Target, a cytoplasmic protein from Salmonella enterica (possibly one domain of it): MCRGLQEQGDDLTLPRAIDYYATLPTEVAARDLAQDIAALPYGITLVSIRMNDPQQGFMASFISTDAPQQWHMTEITCQLTDLAEKHGGSFDGWGAPVVQA

Starting binder, a nanobody: QVQLQESGGGLVQAGGSLTLSCAVSGLTVSSATVGWFRQAPGKEREFVAAITAIEGRTYYTDSVKGRFTISRDNAKNTVFLQMNSLKPEDTAVYYCAATRWYFYGRRWFESWFGYWGQGTQVTVSS

The predicted pose of the binder on its target:
Amino acid sequence: MCRGLQEQGDDLTLPRAIDYYATLPTEVAARDLAQDIAALPYGITLVSIRMNDPQQGFMASFISTDAPQQWHMTEITCQLTDLAEKHGGSFDGWGAPVVQA
Amino acid sequence: QVQLQESGGGLVQAGGSLTLSCAVSGLTVSSATVGWFRQAPGKEREFVAAITAIEGRTYYTDSVKGRFTISRDNAKNTVFLQMNSLKPEDTAVYYCAATRWYFYGRRWFESWFGYWGQGTQVTVSS
């Protein structure tokens, strides 16, 4: 079951860059994940695929411009989790700058 | 001029408790994600706990769940790590780290944190 998010106040309602992270066992799996993510209607695009430490696979990083509201992010992260697992990997999480800071 | 200053480390017997503090200046703790990392002798630095910007969601590595509690006091601009039921395996230098980002997820990388304290030694004797 995908992990839920709680709604945060007004400072999460403004659009901002959102980074997403996944770990895949191979570069090919990471590129295949990237194709699946690009087909989603959220405007999430691949930034990089980088080898972690030599025995920890590849980290795929993605970006979108969006407002990270709880219900929206729950839907997105559930789908990213399912897609990462389809390719033998895992969805690691997402991050965004704090706008009012 | 972001500065993080850890305090509260020391020597304690197994089963005991310690509270670590991370006093933050140049950065508002409620607008930052603050974490604790630790490095035992001869080992890589590892994630211990984090409290996220804004809503203050907390995360813990598995080996400390139920024993450690991270919290923050916005008025004092300070983050705390309450460590209970300490074990010799918890012996390490504990580092406070901070970033101006909000994170949600299951893995926590030290590369996400741009600001670091100097560390405080925690030694748990048997």

The site centres on the target strand from Phe91 to Pro97. The binder's CDR3 loop runs alongside it, with Arg100, Tyr102, Tyr104 and Arg106 making backbone hydrogen bonds to target Val98, Ala96, Trp94 and Asp92, respectively. Binder Trp112 rests on target Tyr21, and CDR2 reaches the neighbouring loops through Ile54. All structures and binding outcomes here are computed, and none is measured.

Step 1 changes glutamate 55 to aspartate in CDR2, where the glutamate has no lasting contact with the target. Benchmarked against the starting design, the variant ranks higher for predicted binding. Asp55 keeps the negative charge on a shorter side chain and also finds no steady partner, so contacts do not explain the gain. This becomes the working design.

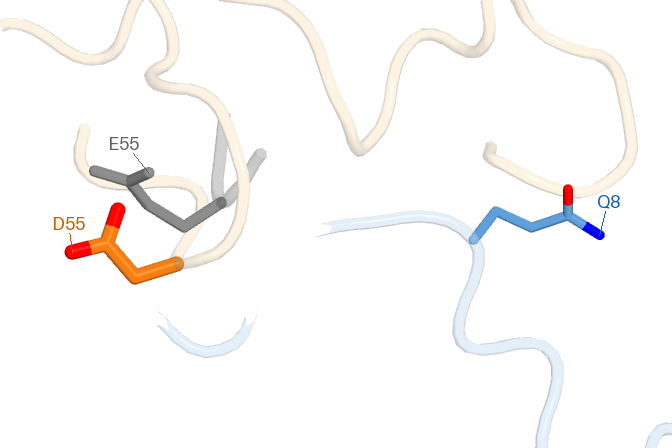
Glutamate 55 to aspartate with target Gln8, showing the old side chain in gray, the new one in orange and the target in blue. Only one of the repeated predictions is pictured each time, with dashes for its possible hydrogen bonds; the text goes by what most predictions agree on, which may be fewer bonds.

Step 2 makes two CDR3 substitutions, phenylalanine 103 to isoleucine and phenylalanine 109 to tyrosine. The old rings lie against target Gly95 and Met59, respectively. The model suggests that the pair leaves affinity higher than before. Ile103 only grazes target Trp94 and Gly95, while Tyr109 keeps target Met59, leans on Asp92 and hydrogen bonds to Thr23 and Asp92. Binder Arg107 also gains a backbone bond to target Asp92. The added hydroxyl plausibly suits this polar patch, though neither substitution is tested alone. Both carry forward.

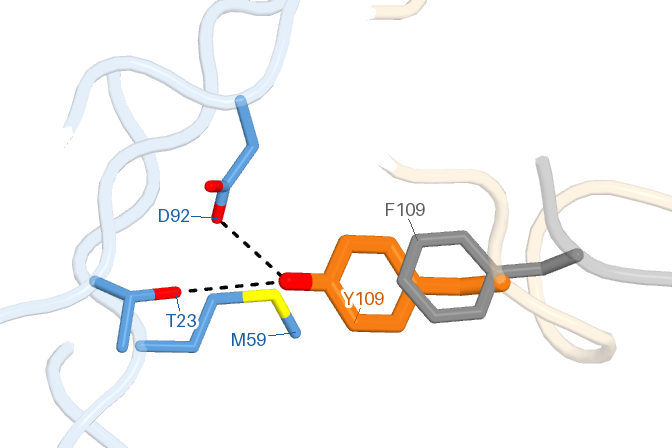
Phenylalanine 109 to tyrosine, with target Thr23, Met59 and Asp92.

Step 3 changes arginine 100 to tryptophan. The arginine holds target Val98 through its backbone. The predicted verdict is a large loss. Trp100 keeps that bond and adds contact with target Pro97, but binder Ile54 comes away from target Leu12. Losing the charge or accommodating the bulky ring may cost more than the new contact returns. Arg100 stays.

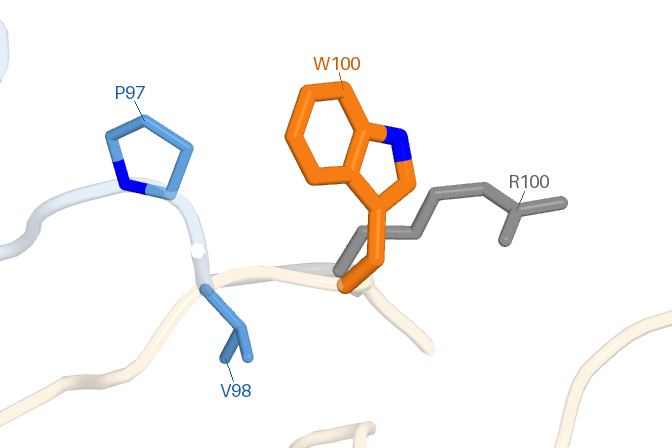
Arginine 100 to tryptophan, with target Pro97 and Val98.

Step 4 changes glycine 105 to asparagine, at a point where CDR3 just brushes target Asp92 and Gly93. Against the working design, the variant ranks far lower for predicted binding. Asn105 presses on both residues and hydrogen bonds to the Gly93 backbone. Elsewhere, binder Tyr102 loses target Leu12, binder Tyr104 loses target Thr77, and binder Arg107 loses its backbone bond to target Asp92. Glycine's small size and flexibility probably let the whole loop seat, and it is kept.

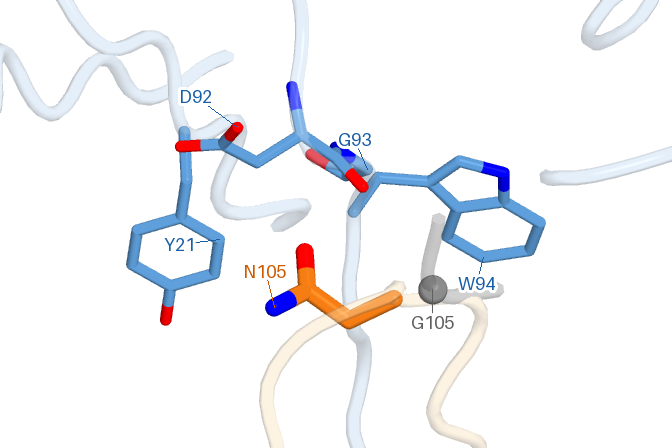
Glycine 105 to asparagine, with target Tyr21, Asp92, Gly93 and Trp94.

Step 5 changes tyrosine 102 to glutamate. The tyrosine sits against target Leu12 and Trp94, with its backbone bonded to Ala96. Modelled affinity ends up far lower than before. The variant cannot be placed reliably on the target, perhaps because a carboxylate is poorly suited to this hydrophobic patch. Tyr102 stays.

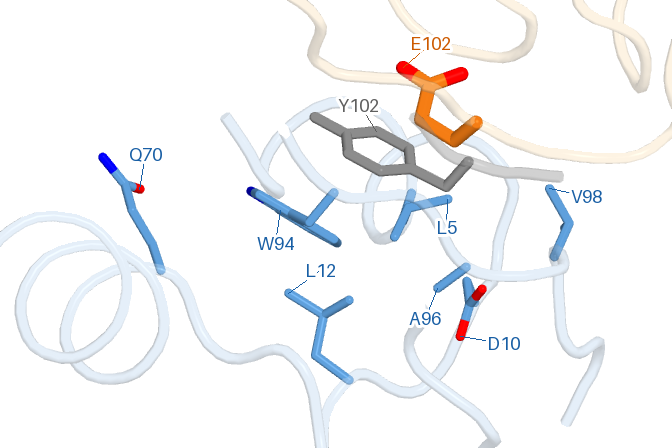
Tyrosine 102 to glutamate, with target residues including Leu12, Trp94 and Ala96.

Step 6 combines isoleucine 54 to leucine, isoleucine 103 to phenylalanine and glycine 114 to aspartate. Ile54 contacts target Leu12 and Val98, Ile103 skims target Trp94 and Gly95, and Gly114, late in CDR3, has no regular partner. The computed verdict is about neutral. Leu54 keeps target Val98 and trades Leu12 for Gly4, Leu5 and Gln8. Phe103 covers target Gly95, and Asp114 stays free. Binder Tyr102 shifts from target Leu12 to Leu5, and binder Tyr104 picks up target Gly93. The rearrangements may simply cancel, and none of the substitutions is kept.

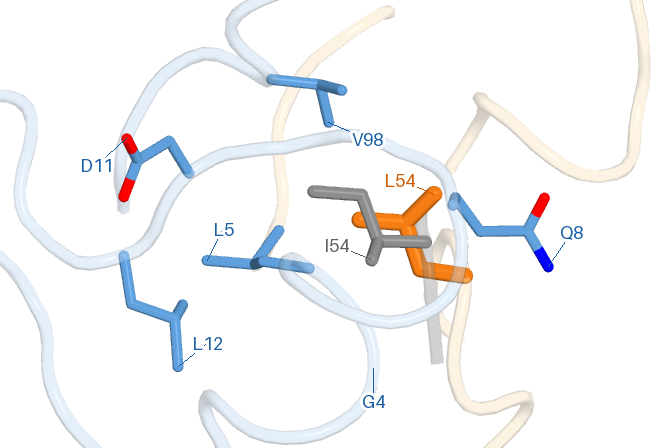
Isoleucine 54 to leucine, with target residues including Leu5, Gln8, Leu12 and Val98.

Step 7 changes tyrosine 102 to phenylalanine, removing the hydroxyl from the ring that meets target Leu12 and Trp94. Compared with the working design, the variant ranks far lower for predicted binding. Phe102 retains target Trp94 and the Ala96 backbone bond but loses Leu12. Binder Ile54 and Tyr104 also lose target Leu12 and Thr77, respectively. The hydroxyl may help position the ring, although no hydrogen bond to it is evident. The tyrosine is retained.

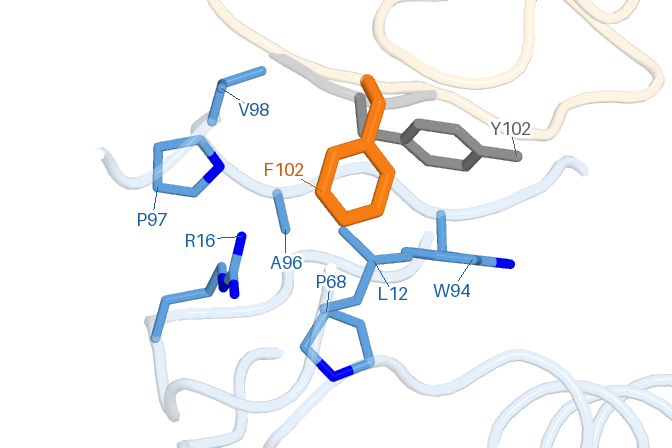
Tyrosine 102 to phenylalanine, with target residues including Leu12, Trp94 and Ala96.

Step 8 combines tyrosine 102 to arginine, isoleucine 103 to threonine and tyrosine 109 to phenylalanine. Tyr102 engages target Leu12, Trp94 and Ala96, Ile103 lightly meets the strand, and Tyr109 engages target Thr23, Met59 and Asp92. The model suggests that the set leaves affinity far lower than before. No dependable bound arrangement emerges. A charge at 102 is a reasonable suspect after step 5, but the other substitutions could contribute. All are dropped.

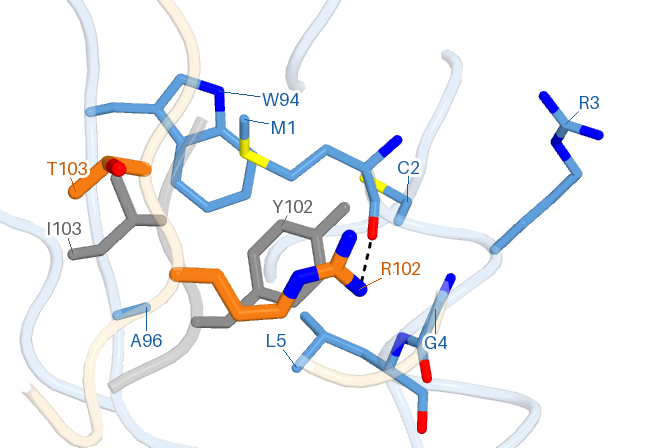
Tyrosine 102 to arginine and isoleucine 103 to threonine, with target residues including Leu5, Trp94 and Ala96.

Step 9 changes arginine 106 to phenylalanine and arginine 107 to glycine. Both arginines lie against target Asp92 and bond to its backbone, and Arg106 also touches and hydrogen bonds to target Thr81. The prediction is a large loss. Phe106 keeps only the backbone bond, Gly107 has no stable contact, and binder Tyr102 loses target Leu12. Long, positive side chains likely suit the surroundings of this aspartate better, and both arginines stay.

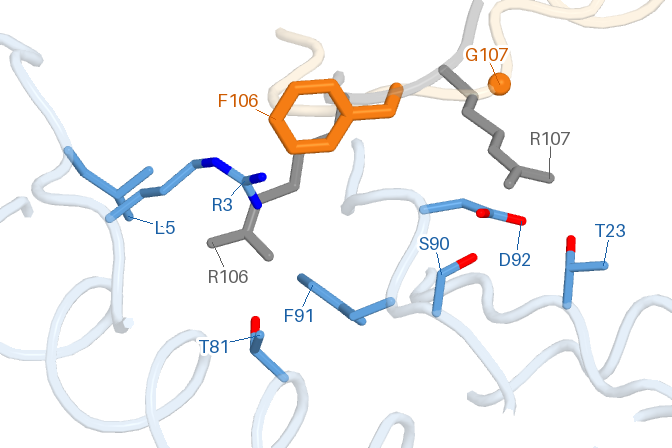
Arginine 106 to phenylalanine and arginine 107 to glycine, with target residues including Thr23, Thr81 and Asp92.

Step 10 changes aspartate 55 to alanine and arginine 57 to tyrosine. Both CDR2 residues make glancing contact with target Gln70 in the working design. Benchmarked against that design, the variant ranks far lower for predicted binding. Neither new residue engages the target steadily, and binder Ile54 loses target Leu12. The charged pair may help shape CDR2, but the contacts hardly explain so large a drop. Neither substitution is kept.

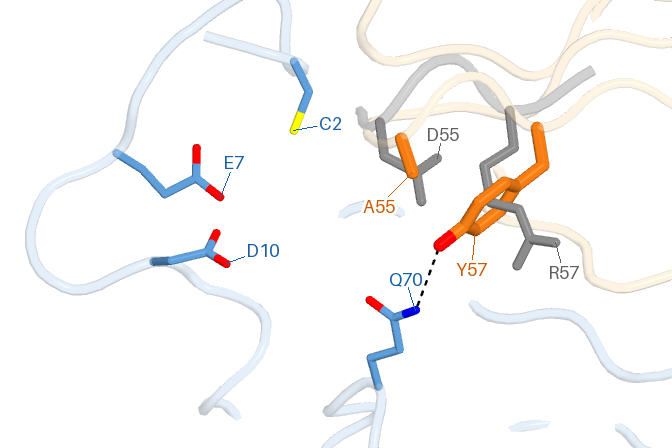
Arginine 57 to tyrosine and aspartate 55 to alanine, with target Cys2, Glu7, Asp10 and Gln70.

Step 11 combines arginine 100 to aspartate, tyrosine 104 to methionine and arginine 106 to lysine. All three pair with the target backbone. In addition, Tyr104 rests on target Thr77 and Trp94, and Arg106 on target Thr81 and Asp92. Modelled affinity is lower than before. The backbone bonds survive, but Met104 loses target Thr77, and Lys106 loses its packing while still hydrogen bonding to target Thr81. Reduced packing at 106 or charge reversal at 100 could be responsible. The working design stands.

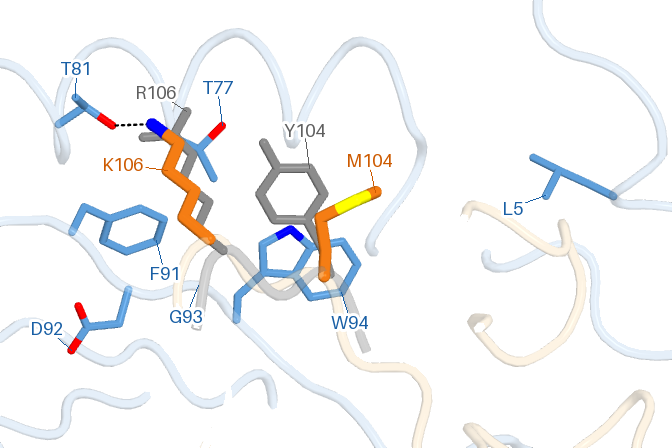
Tyrosine 104 to methionine and arginine 106 to lysine, with target residues including Thr77, Thr81, Asp92 and Trp94.

Step 12 changes isoleucine 103 to proline and tyrosine 104 to leucine. Ile103 grazes target Trp94 and Gly95, while Tyr104 contacts target Thr77 and Trp94. The computed verdict is a large loss. The binder finds no convincing position on the target. Proline restricts the backbone and lacks an amide hydrogen, so it may disrupt the strand pairing, though leucine's share is unknown. Both are discarded.

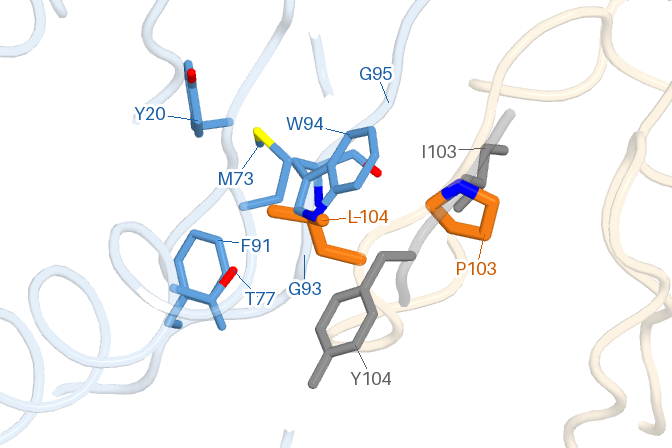
Tyrosine 104 to leucine and isoleucine 103 to proline, overlaid on the earlier design's pose, with target residues including Thr77, Trp94 and Gly95.

Step 13 combines isoleucine 103 to phenylalanine, tyrosine 104 to aspartate and glycine 114 to aspartate. Ile103 again starts in light contact with the strand, Tyr104 against target Thr77 and Trp94, and Gly114 without a steady partner. Against the working design, the variant ranks higher for predicted binding. Phe103 lies on target Gly95, where the absence of a side chain leaves room for a ring. Asp104 gives up target Thr77 but keeps both its packing and its backbone bond with Trp94, and Asp114 remains unengaged. The substitutions at 103 and 114 also appear in the neutral step 6, which points tentatively to Asp104, but Leu54 confounds that comparison and the contacts offer no clear cause. All three carry forward.

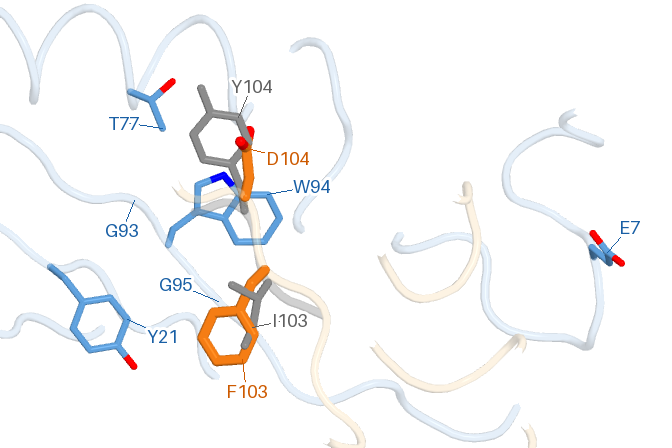
Tyrosine 104 to aspartate and isoleucine 103 to phenylalanine, with target residues including Thr77, Trp94 and Gly95.

Step 14 changes tryptophan 101 to methionine. The indole spans target Asp19, Gly95, Ala96 and Pro97. The model suggests that this leaves affinity lower than before. Met101 keeps the strand contacts but no longer reaches target Asp19, so a broad, rigid ring probably covers this surface better than a thin, flexible chain. Trp101 stays.

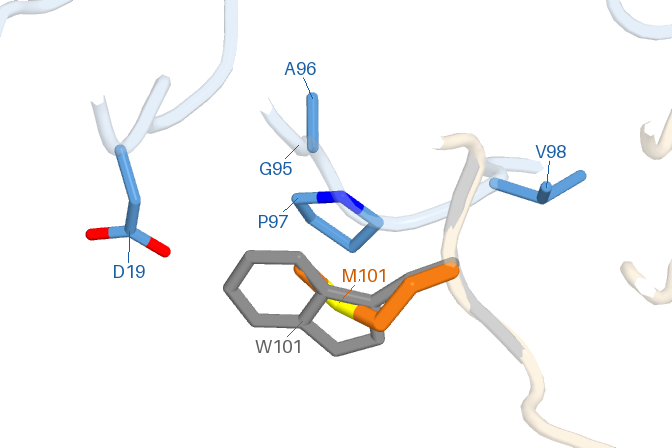
Tryptophan 101 to methionine, with target Asp19 and Gly95 through Val98.

Step 15 combines serine 30 to phenylalanine and serine 31 to aspartate in CDR1 with arginine 107 to lysine. Ser30 has no persistent contact, and Ser31 brushes target Val98. Arg107 now hydrogen bonds to target Thr23 as well as holding Asp92. The predicted verdict is roughly neutral. Phe30 just reaches target Gln8, and Asp31 skims target Val98 and Gln100. Lys107 trades target Thr23 for Ser90 and adds a salt bridge to its Asp92 contacts, suggesting that either positive residue can serve. The working design is unchanged.

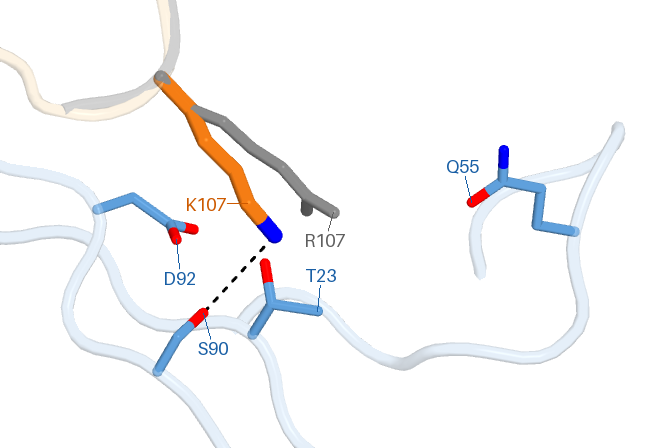
Arginine 107 to lysine, with target Thr23, Gln55, Ser90 and Asp92.

Step 16 changes serine 31 to tryptophan and arginine 107 to asparagine. The serine is at the fringe of target Val98, and the arginine engages target Thr23 and Asp92. Compared with the working design, the variant ranks far lower for predicted binding. Trp31 settles against target Val98 and Gln100. Asn107 hydrogen bonds to target Asp92 but loses the backbone pairing, the packing and the bond to Thr23. As in step 9, a short, neutral residue at 107 may be the problem, although Trp31 cannot be excluded. Neither is kept.

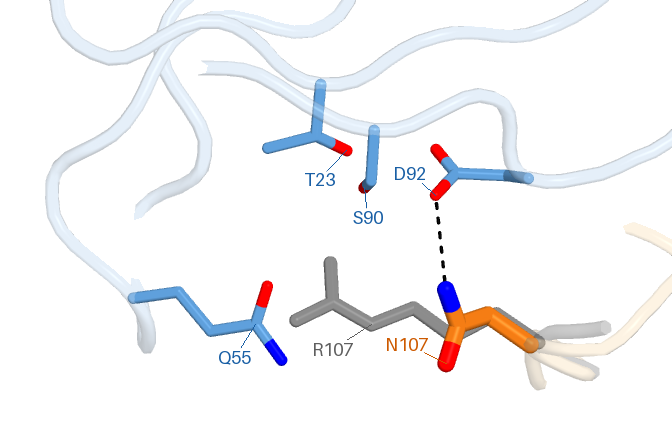
Arginine 107 to asparagine, with target Thr23, Gln55, Ser90 and Asp92.

Step 17 changes arginine 100 to asparagine and tyrosine 102 to valine. Their backbones bond to target Val98 and Ala96, and the tyrosine ring meets target Leu12 and Trp94. Modelled affinity comes out lower than before. Both backbone bonds persist, and Val102 contacts target Trp94 and Ala96 but falls short of Leu12. Valine is hydrophobic and favors strands, which may make it a partial stand-in, though its effect cannot be separated from that of Asn100. Both are set aside.

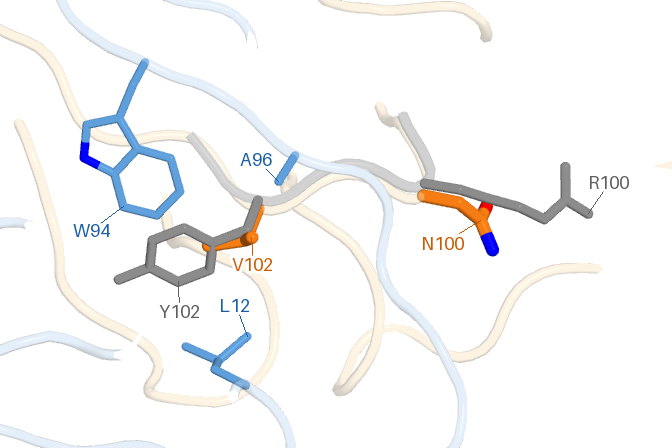
Tyrosine 102 to valine and arginine 100 to asparagine, with target Leu12, Trp94 and Ala96.

The best design overall comes from step 13. It ranks far above the start for predicted binding, and its interface is modelled with confidence. It differs from the start by Asp55, Asp104, Tyr109 and Asp114, with position 103 back at phenylalanine.

Final binder: QVQLQESGGGLVQAGGSLTLSCAVSGLTVSSATVGWFRQAPGKEREFVAAITAIDGRTYYTDSVKGRFTISRDNAKNTVFLQMNSLKPEDTAVYYCAATRWYFDGRRWYESWFDYWGQGTQVTVSS

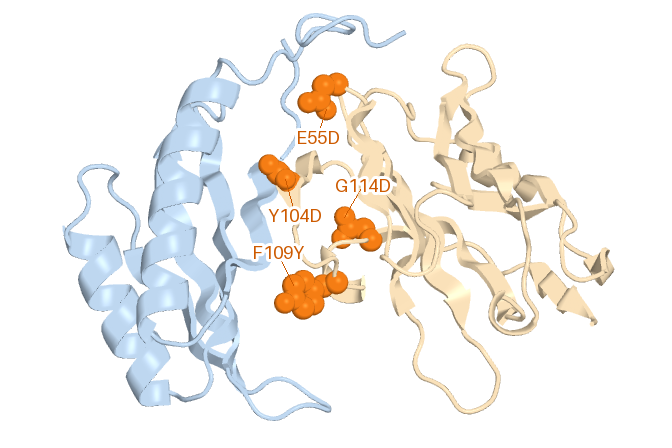
The whole final complex, with the target in pale blue, the binder in pale orange and side chains that differ from the start as orange spheres.

The predictions favor a binder whose CDR3 pairs with the target backbone from Asp92 to Val98, through binder positions 100, 102, 104, 106 and 107. Along that stretch they favor broad aromatic side chains: Trp101 across target Asp19 and Gly95 to Pro97, and specifically tyrosine at 102 against target Leu12 and Trp94. Phenylalanine or isoleucine fits at 103, aspartate can replace the ring at 104, and glycine is preferred at 105. Around target Asp92, the favored set is arginine at 106, arginine or lysine at 107, and a hydrogen-bonding tyrosine at 109. Binder Ile54 and the untested Trp112 supply flanking contacts, and Arg100, Asp55 and Arg57 appear worth keeping despite their sparse side-chain contacts.

The predictions argue against a charge at 102 and, on the weaker evidence of combined substitutions, against proline in the paired stretch or a short, neutral residue at 107. Extra local contact is no guarantee of improvement, since tryptophan at 100 and asparagine at 105 each touch more of the target while contacts elsewhere loosen and predicted binding falls sharply.